# Fitting a nanobody to a helical repeat surface

How does a binder grip a surface where greasy and charged side chains sit side by side? Covering a hydrophobic group is usually favorable, but stripping water from its charged neighbor has a cost. That is the problem posed by our target, a HEAT repeat domain-containing protein from Pseudomonas, at a site made mostly of helices.

Here is the target sequence: MIISAEEFINLINSNIETDNRRAITEEADESVWESVIAKYPDYETFILQNETIPPNTINLLSKSKNWKTRHGIAKKRRSDTEILALLSNDEHPIVRQAIASNQKTPHAILKNLCSDTDDRVSRVANYNIRLRPQQ

Our starting binder is a nanobody of 118 residues: QVQLVETGGGLVQAGGSLRLSCATSGFIFRIADRGWYRQAPGKERELVASIDIYDYAEYADSVKGRFTISRDNAKNTISLEMNSLKPDDTAVYYCNIIGEIVRRPDNWGQGTQVTVSS

Co-folded model of the target and the binder:
């Protein structure tokens, strides 16, 4: 178990292979992930790589100021419907395009993306909505 | 032990092409965003291409449309295909992880020299 934000940072920065693997595979309390986000925001993309992050951590990362973090969340199939809805209205078109491609995106959200102002988003949404049965 | 080895540089005429390769050892390279930097004589090292873990690539304006970054996680490598080379592309090229946390000077490879003659 990872017990502090500083331990997580040290595991990522380590030249030891097993330390890097611990950073990706070990659990941590939610307060540890919150502390990493607050104190070491450049490490957000490594938090995304951890296989055990809880739903509250996914929710916090979906609201990151870094669009690449939000893009990574948009690609995750573990993201719930509320997060997918939020990111479908994201300011960055690459994030919205990821929602249009995500197989977990509800039909109603995908339908709204068919009218997106970005041509790539609307094209991807229109292609994918034709492949899904209507709910 | 984490290592970076850049290869594929050389001397080419303007308009020519080169393909650079970066071999890495270490698990961290498969889970981090990676990129190619270059440093011309008397200039600071600059990022010219990056690729994230989702294969989203970004390029400096000076190389956009001419350079293509790619990765092969099975071989733990990244590559830079450089087309339509210009004398201004002359530099030592380096690969590394992207971000402040890994910009420590002691993590750089030797680089590979690219020289473009007019």
């Amino acid at each position: 178990m990872i017990i502090s934000a500083e331990e997580f940072i040290n595991l990522i920065n380590s030249n030891i292979e097993t330390d890097n693997r611990r950073a990706i595979t070990e659990e941590a309390d939610e307060s540890v992930w919150e502390s990493v986000i607050a104190k070491y925001p450049d490490y957000e993309t490594f938090i995304l790589q951890n296989e055990t992050i809880p739903p509250n951590t996914i929710n916090l990362l979906s609201k990151s100021k870094n669009w690449k973090t939000r893009h990574g969340i948009a690609k995750k199939r573990r993201s719930d419907t509320e997060i997918l809805a939020l990111l479908s209205n994201d300011e960055h078109p690459i994030v919205r395009q990821a929602i249009a491609s995500n197989q977990k995106t509800p039909h109603a959200i995908l339908k709204n993306l068919c009218s997106d102002t970005d041509d790539r988003v609307s094209r991807v949404a229109n292609y994918n909505i034709r492949l899904r049965p209507q709910q | 032990q984490v290592q970076l080895v850049e290869t594929g540089g050389g001397l080419v005429q303007a308009g020519g092409s080169l393909r650079l390769s970066c071999a890495t050892s270490g698990f961290i390279f498969r889970i981090a965003d990676r990129g190619w930097y270059r440093q011309a004589p008397g200039k600071e090292r600059e990022l010219v291409a990056s690729i994230d873990i989702y294969d989203y690539a970004e390029y400096a304006d000076s190389v956009k449309g001419r350079f293509t970054i790619s990765r092969d996680n099975a071989k733990n490598t990244i590559s830079l295909e450089m087309n339509s080379l210009k004398p201004d592309d002359t530099a030592v090229y380096y690969c590394n992880i992207i971000g402040e946390i890994v910009r420590r000077p002691d993590n750089w490879g030797q680089g590979t020299q690219v020289t473009v003659s007019s």

Nothing here is measured at the bench: the structures are predicted, and every outcome is a computed judgment of the interface. Numbering runs sequentially along each chain, with no antibody scheme.

At the outset, the nanobody's CDR1 loop lies against the target around Ile24 and Phe46, CDR2 reaches from Gln49 to Ile94, and CDR3 meets Asp42 and Tyr43. We compare each candidate with the parent, meaning the best design so far.

## F27D

We begin in CDR1 with F27D, which scores far below the parent. The binder's Phe27 lies against the target's Glu17, Asn20, Arg21 and Ile24, whereas with aspartate the binder has no reliable placement. Those neighbors are mostly polar, but their carbon stems can support a ring. A short acid probably gives up that packing, and may be repelled by Glu17. We keep phenylalanine.

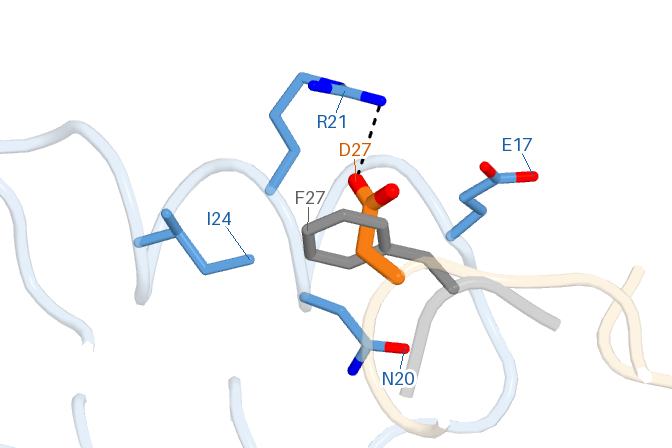
F27D beside the target's Glu17, Asn20, Arg21 and Ile24, with the old side chain gray, the new one orange and target residues blue. Only one of the repeated predictions is pictured each time, with dashes for its possible hydrogen bonds; the text goes by what most predictions agree on, which may be fewer bonds.

## D52Q

D52Q, in CDR2, ranks lower. Asp52 only grazes the target's His71, while the longer glutamine rests on Lys68, and the binder shifts. Its Phe29 finds the target's Ile12, Asn20 and Ile24, but its Ile31 leaves Ile24, Ala32 leaves Phe46 and Ile53 leaves Gln49. The new contacts apparently do not repay the old ones, so aspartate stays.

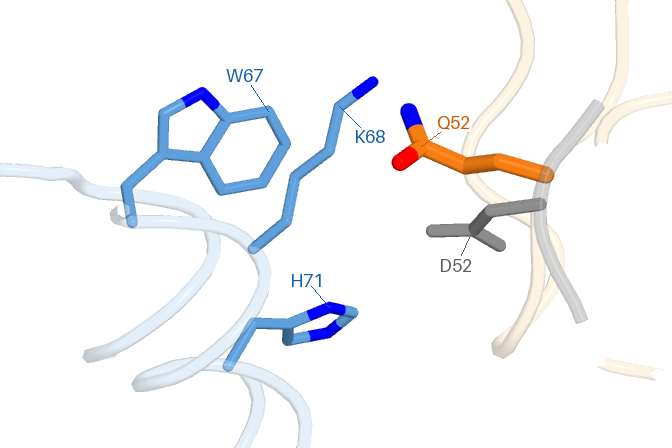
D52Q with the target's Trp67, Lys68 and His71.

## F27L and I28T

Pairing F27L with I28T in CDR1 brings a large predicted loss. Leucine replaces the ring over the target's Arg21 and Ile24, and threonine adds a hydroxyl where Ile28 meets the target's Asn20. No convincing pose emerges. Both mutations shrink the hydrophobic surface, but we cannot divide the blame, and neither is kept.

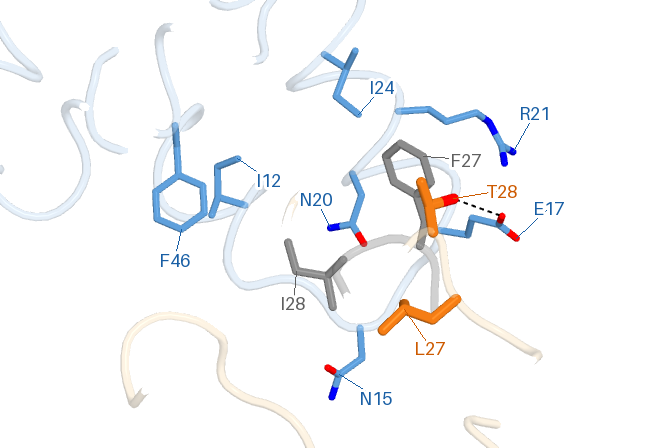
F27L and I28T among target residues including Glu17, Asn20, Arg21 and Ile24.

## I101V

In CDR3, I101V scores level with the parent. Ile101 sits against the target's Asp42 and Tyr43. Valine, one carbon smaller, lets go of Asp42 but stays on Tyr43 and forms a backbone hydrogen bond with it. The trade looks even, and the parent stands.

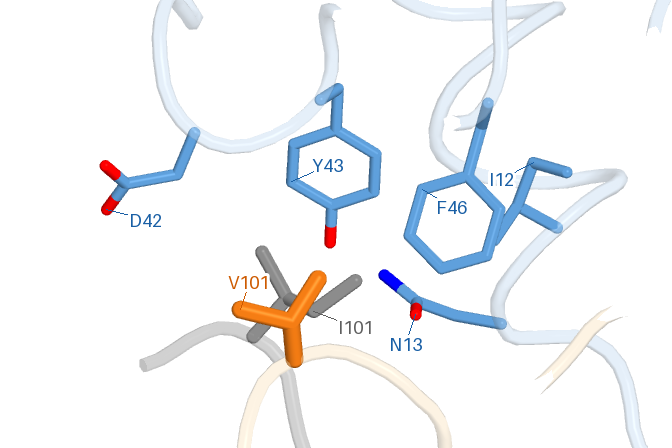
I101V near the target's Asp42, Tyr43 and Phe46.

## Y54Q

With Y54Q in CDR2, the candidate ranks far lower. The binder's Tyr54 lies on the target's Gly72 and Lys75, and glutamine leaves the binding mode uncertain. Glycine has no side chain, so it exposes a patch of helix that a flat ring can cover. A flexible amide is probably a poor substitute, and we drop it.

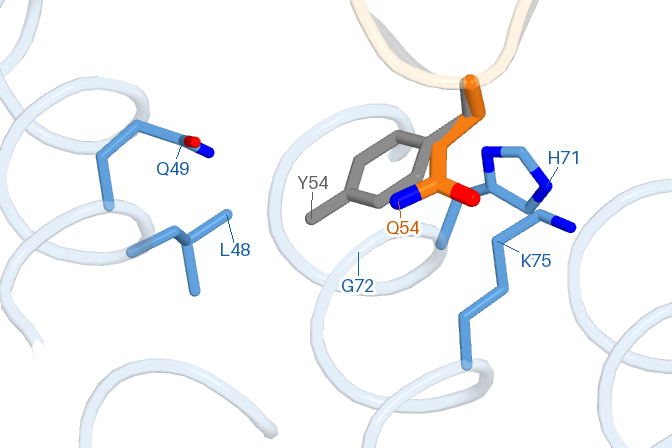
Y54Q laid onto the earlier design's pose, near the target's Leu48, Gly72 and Lys75.

## A32S and Y56I

A32S in CDR1, together with Y56I in CDR2, scores below the parent. Ala32 touches the target's Phe46, Tyr56 lies against its Trp67 and Ile94, and the candidate has no dependable pose. A hydroxyl beside Phe46 could be unwelcome, as could losing a ring beside Trp67. This pair cannot tell us which, and both are discarded.

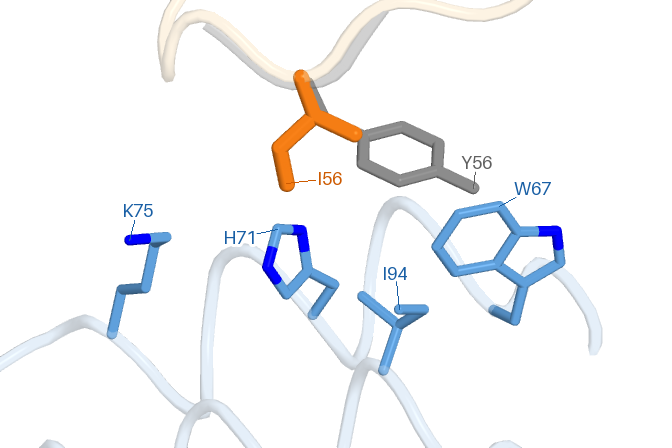
Y56I laid onto the earlier design's pose, near the target's Trp67 and Ile94.

## R104F

R104F, in CDR3, leaves the ranking essentially unchanged. Arginine brushes the target's Asn13, and phenylalanine brushes Asn15. With so little to rest on, the ring seems to add nothing, and we stay with arginine.

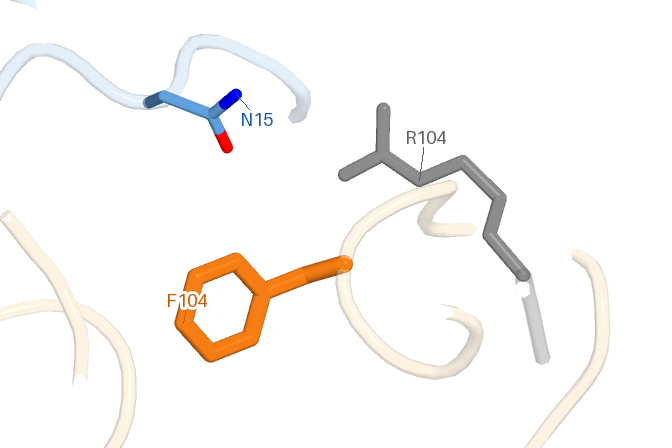
R104F near the target's Asn15, with the old binder laid onto the new pose.

## R104T

At the same position, R104T gives a predicted loss. Threonine makes no lasting contact with the target, although the binder's Ile28 now reaches the target's Phe46. Losing arginine's faint touch on Asn13 hardly explains the result. Perhaps a short, branched residue alters the loop's shape. Again arginine stays.

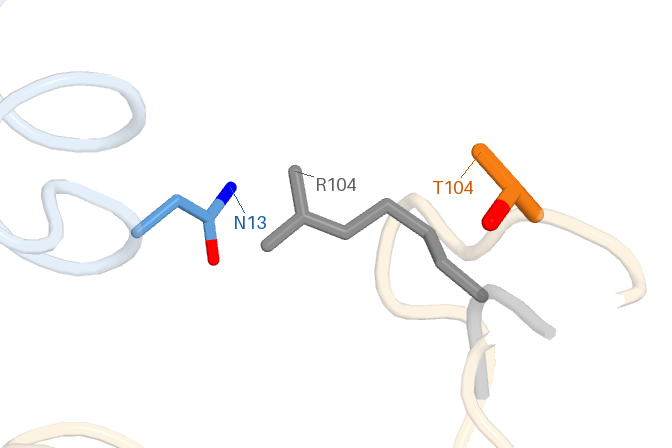
R104T with the target's Asn13.

## Y54F

Back in CDR2, Y54F scores above the parent. The ring still covers the target's Gly72 and Lys75, and now meets Leu48 too. Only a hydroxyl has gone, which plausibly lets the ring settle against leucine without burying a polar group. This candidate becomes the parent.

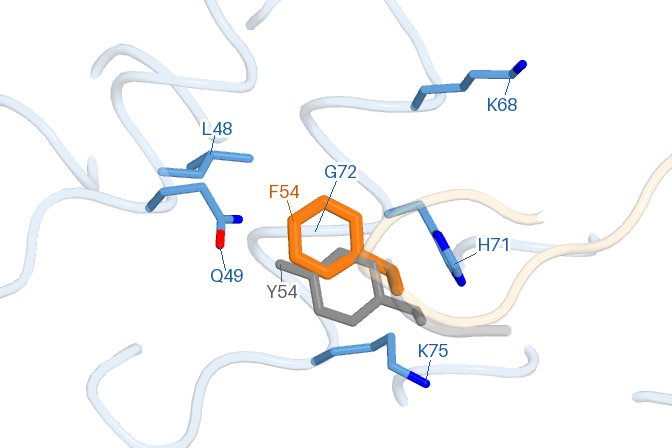
Y54F among target residues including Leu48, Gly72 and Lys75.

## F54I

F54I ranks lower than this new parent. Isoleucine leaves the target's Leu48, Gly72 and Lys75 for Trp67 and His71, and the whole binder moves. In CDR1, Ile28 and Ile31 gain the target's Ile12, and Ile31 gains Phe46, but Phe27 loses Glu17 and Arg21, and Ile31 loses Ile24. Greasiness alone seems insufficient at position 54, so we keep the ring.

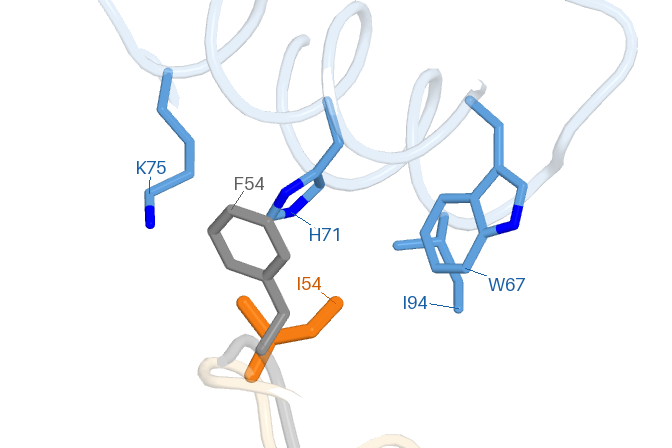
F54I with the old binder laid onto the new pose, showing the target's Trp67, His71, Lys75 and Ile94.

## F27L and E58I

Combining F27L in CDR1 with E58I in CDR2 produces a predicted loss. Leucine holds the target's Asn20, Arg21 and Ile24 but misses Glu17. Glu58's salt bridge to the target's Lys68 gives way to a glancing touch from isoleucine. In CDR3, Arg103 gains a backbone hydrogen bond with the target's Asn13 and Pro105 meets Asn15, while Ile101 slips off Tyr43. Either the smaller side chain or the missing charge could be responsible, and neither mutation goes forward.

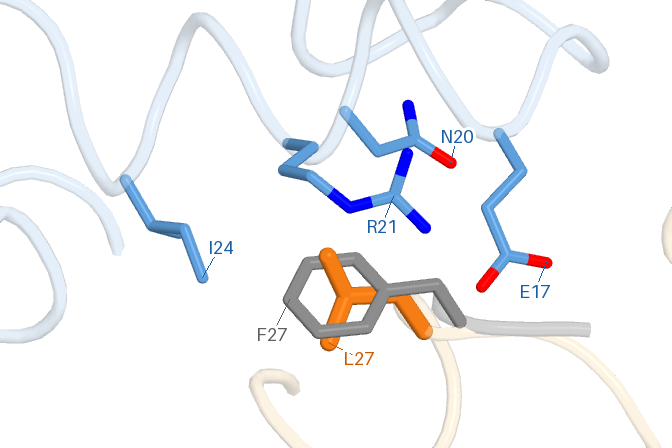
F27L against the target's Glu17, Asn20, Arg21 and Ile24.

## F27Y and I53P

F27Y in CDR1, with I53P in CDR2, ranks higher. Tyrosine preserves the ring's contacts with the target's Glu17, Asn20, Arg21 and Ile24, and proline, like isoleucine, rests on Gln49. The additions come elsewhere: the binder's Ile31 meets the target's Phe46, and its Tyr56 meets Lys68. A hydroxyl may suit the polar surroundings of position 27, and proline may steady CDR2, but neither can take sole credit. Both enter the parent.

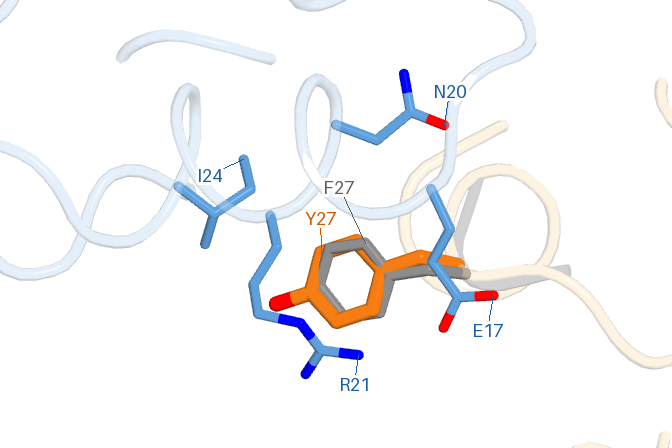
F27Y against the target's Glu17, Asn20, Arg21 and Ile24.

## I101V on the updated parent

Here I101V makes no appreciable difference to the ranking. Valine keeps isoleucine's contacts with the target's Asp42 and Tyr43 and adds a backbone hydrogen bond with Tyr43. The binder's Arg103 makes another with the target's Asn13. Extra hydrogen bonds need not help, perhaps because they only replace bonds to water. Isoleucine remains.

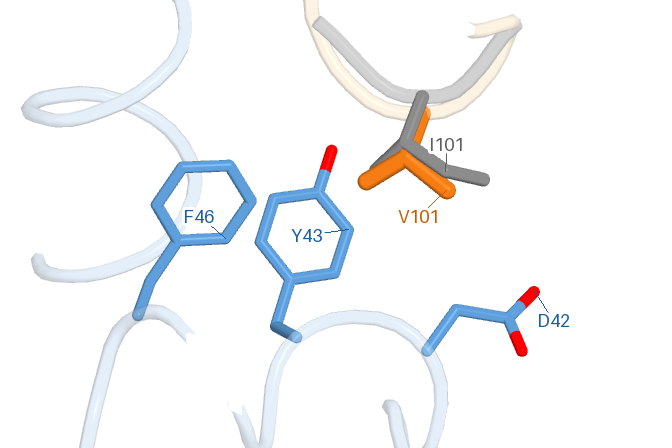
I101V with the target's Asp42, Tyr43 and Phe46.

## F54M

F54M scores far below the parent, whose Phe54 now spans the target's Leu48, Gln49, Gly72 and Lys75. Methionine retains Gly72 and Lys75, making a backbone hydrogen bond with the lysine, but gives up Leu48 and Gln49. The binder's Ile31 also loses its backbone hydrogen bond with Gln49. A narrow, flexible chain apparently cannot fill in for a broad ring, so phenylalanine stays.

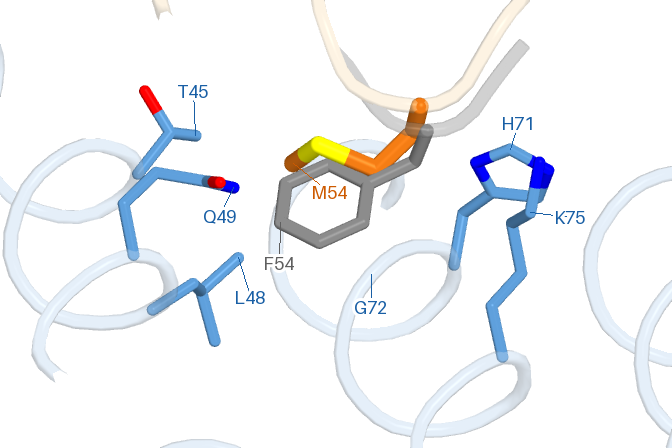
F54M among target residues including Leu48, Gln49, Gly72 and Lys75.

## I31Q and F54L

For I31Q in CDR1 plus F54L in CDR2, the predicted loss is large. Ile31 lies against the target's Ile24, Phe46 and Gln49, while Phe54 covers Leu48, Gln49, Gly72 and Lys75. The candidate finds no trustworthy pose. It puts an amide on a largely hydrophobic patch and removes the ring, and either might be enough. We keep neither.

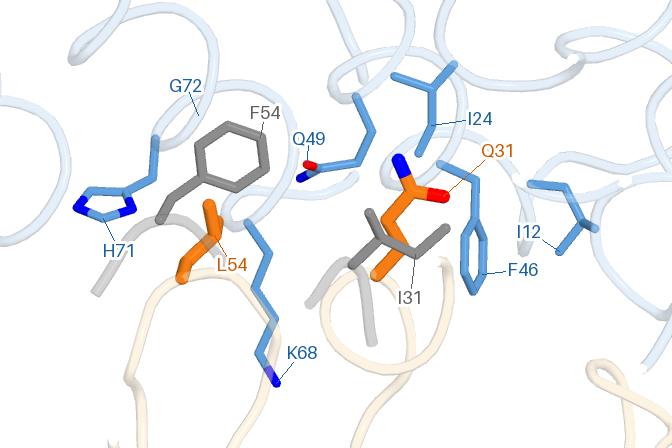
I31Q and F54L with target residues including Ile24, Phe46, Gln49 and Gly72.

## I101P

I101P, in CDR3, yields a predicted gain. Proline keeps isoleucine's contacts with the target's Asp42 and Tyr43 and adds Phe46. Its ring often sits well against aromatic side chains, and it restricts the backbone, neither of which valine offers to the same degree. That may explain the difference, and we carry it forward.

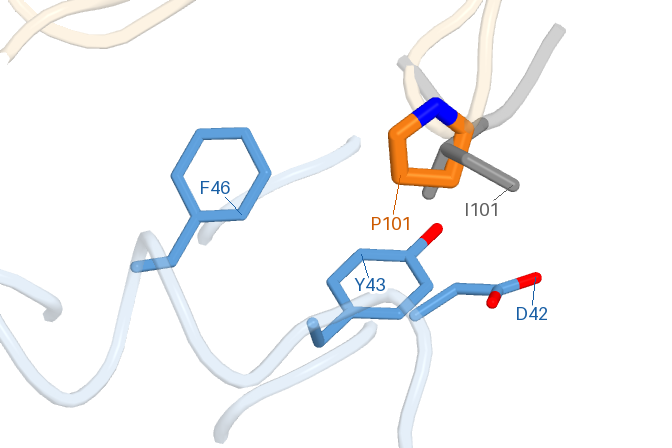
I101P with the target's Asp42, Tyr43 and Phe46.

## What this target wants

The best design carries F27Y, I53P, Y54F and I101P. It ranks far higher than the start, with a confidently predicted interface.

Here is its sequence: QVQLVETGGGLVQAGGSLRLSCATSGYIFRIADRGWYRQAPGKERELVASIDPFDYAEYADSVKGRFTISRDNAKNTISLEMNSLKPDDTAVYYCNIIGEPVRRPDNWGQGTQVTVSS

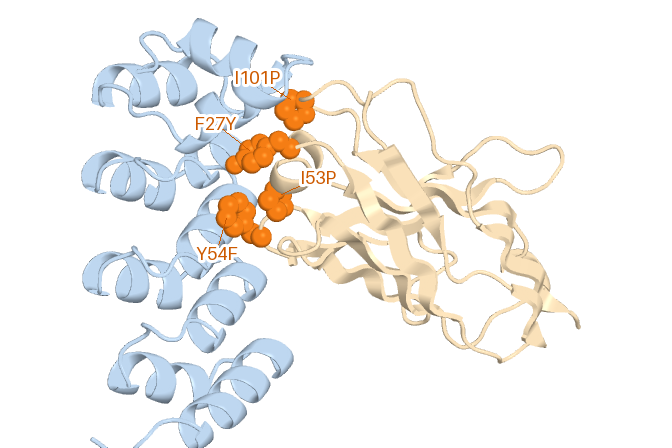
The final complex, with the target pale blue, the binder pale orange and side chains that differ from the start as orange spheres.

The predictions favor aromatic rings at two binder positions. At 54, phenylalanine does best, covering the target's Leu48, Gln49, Gly72 and Lys75. At 27, tyrosine or phenylalanine lies across Glu17, Asn20, Arg21 and Ile24. Proline is favored at 101, against the target's Asp42, Tyr43 and Phe46, with the binder's Val102 also on Phe46.

The other preferences are less certain, because those positions change only in pairs. The favored design has hydrophobic Ile31 on the target's Ile24, Phe46 and Gln49, and compact Pro53 on Gln49. Its aromatic Tyr56 lies on Trp67, Lys68 and Ile94, and its acidic Glu58 pairs with Lys68.

The predictions argue against nonaromatic residues at 54, even greasy ones, and against aspartate at 27, glutamine at 52 and threonine at 104. Above all, they favor keeping broad rings on the helices, and do not reliably reward new hydrogen bonds.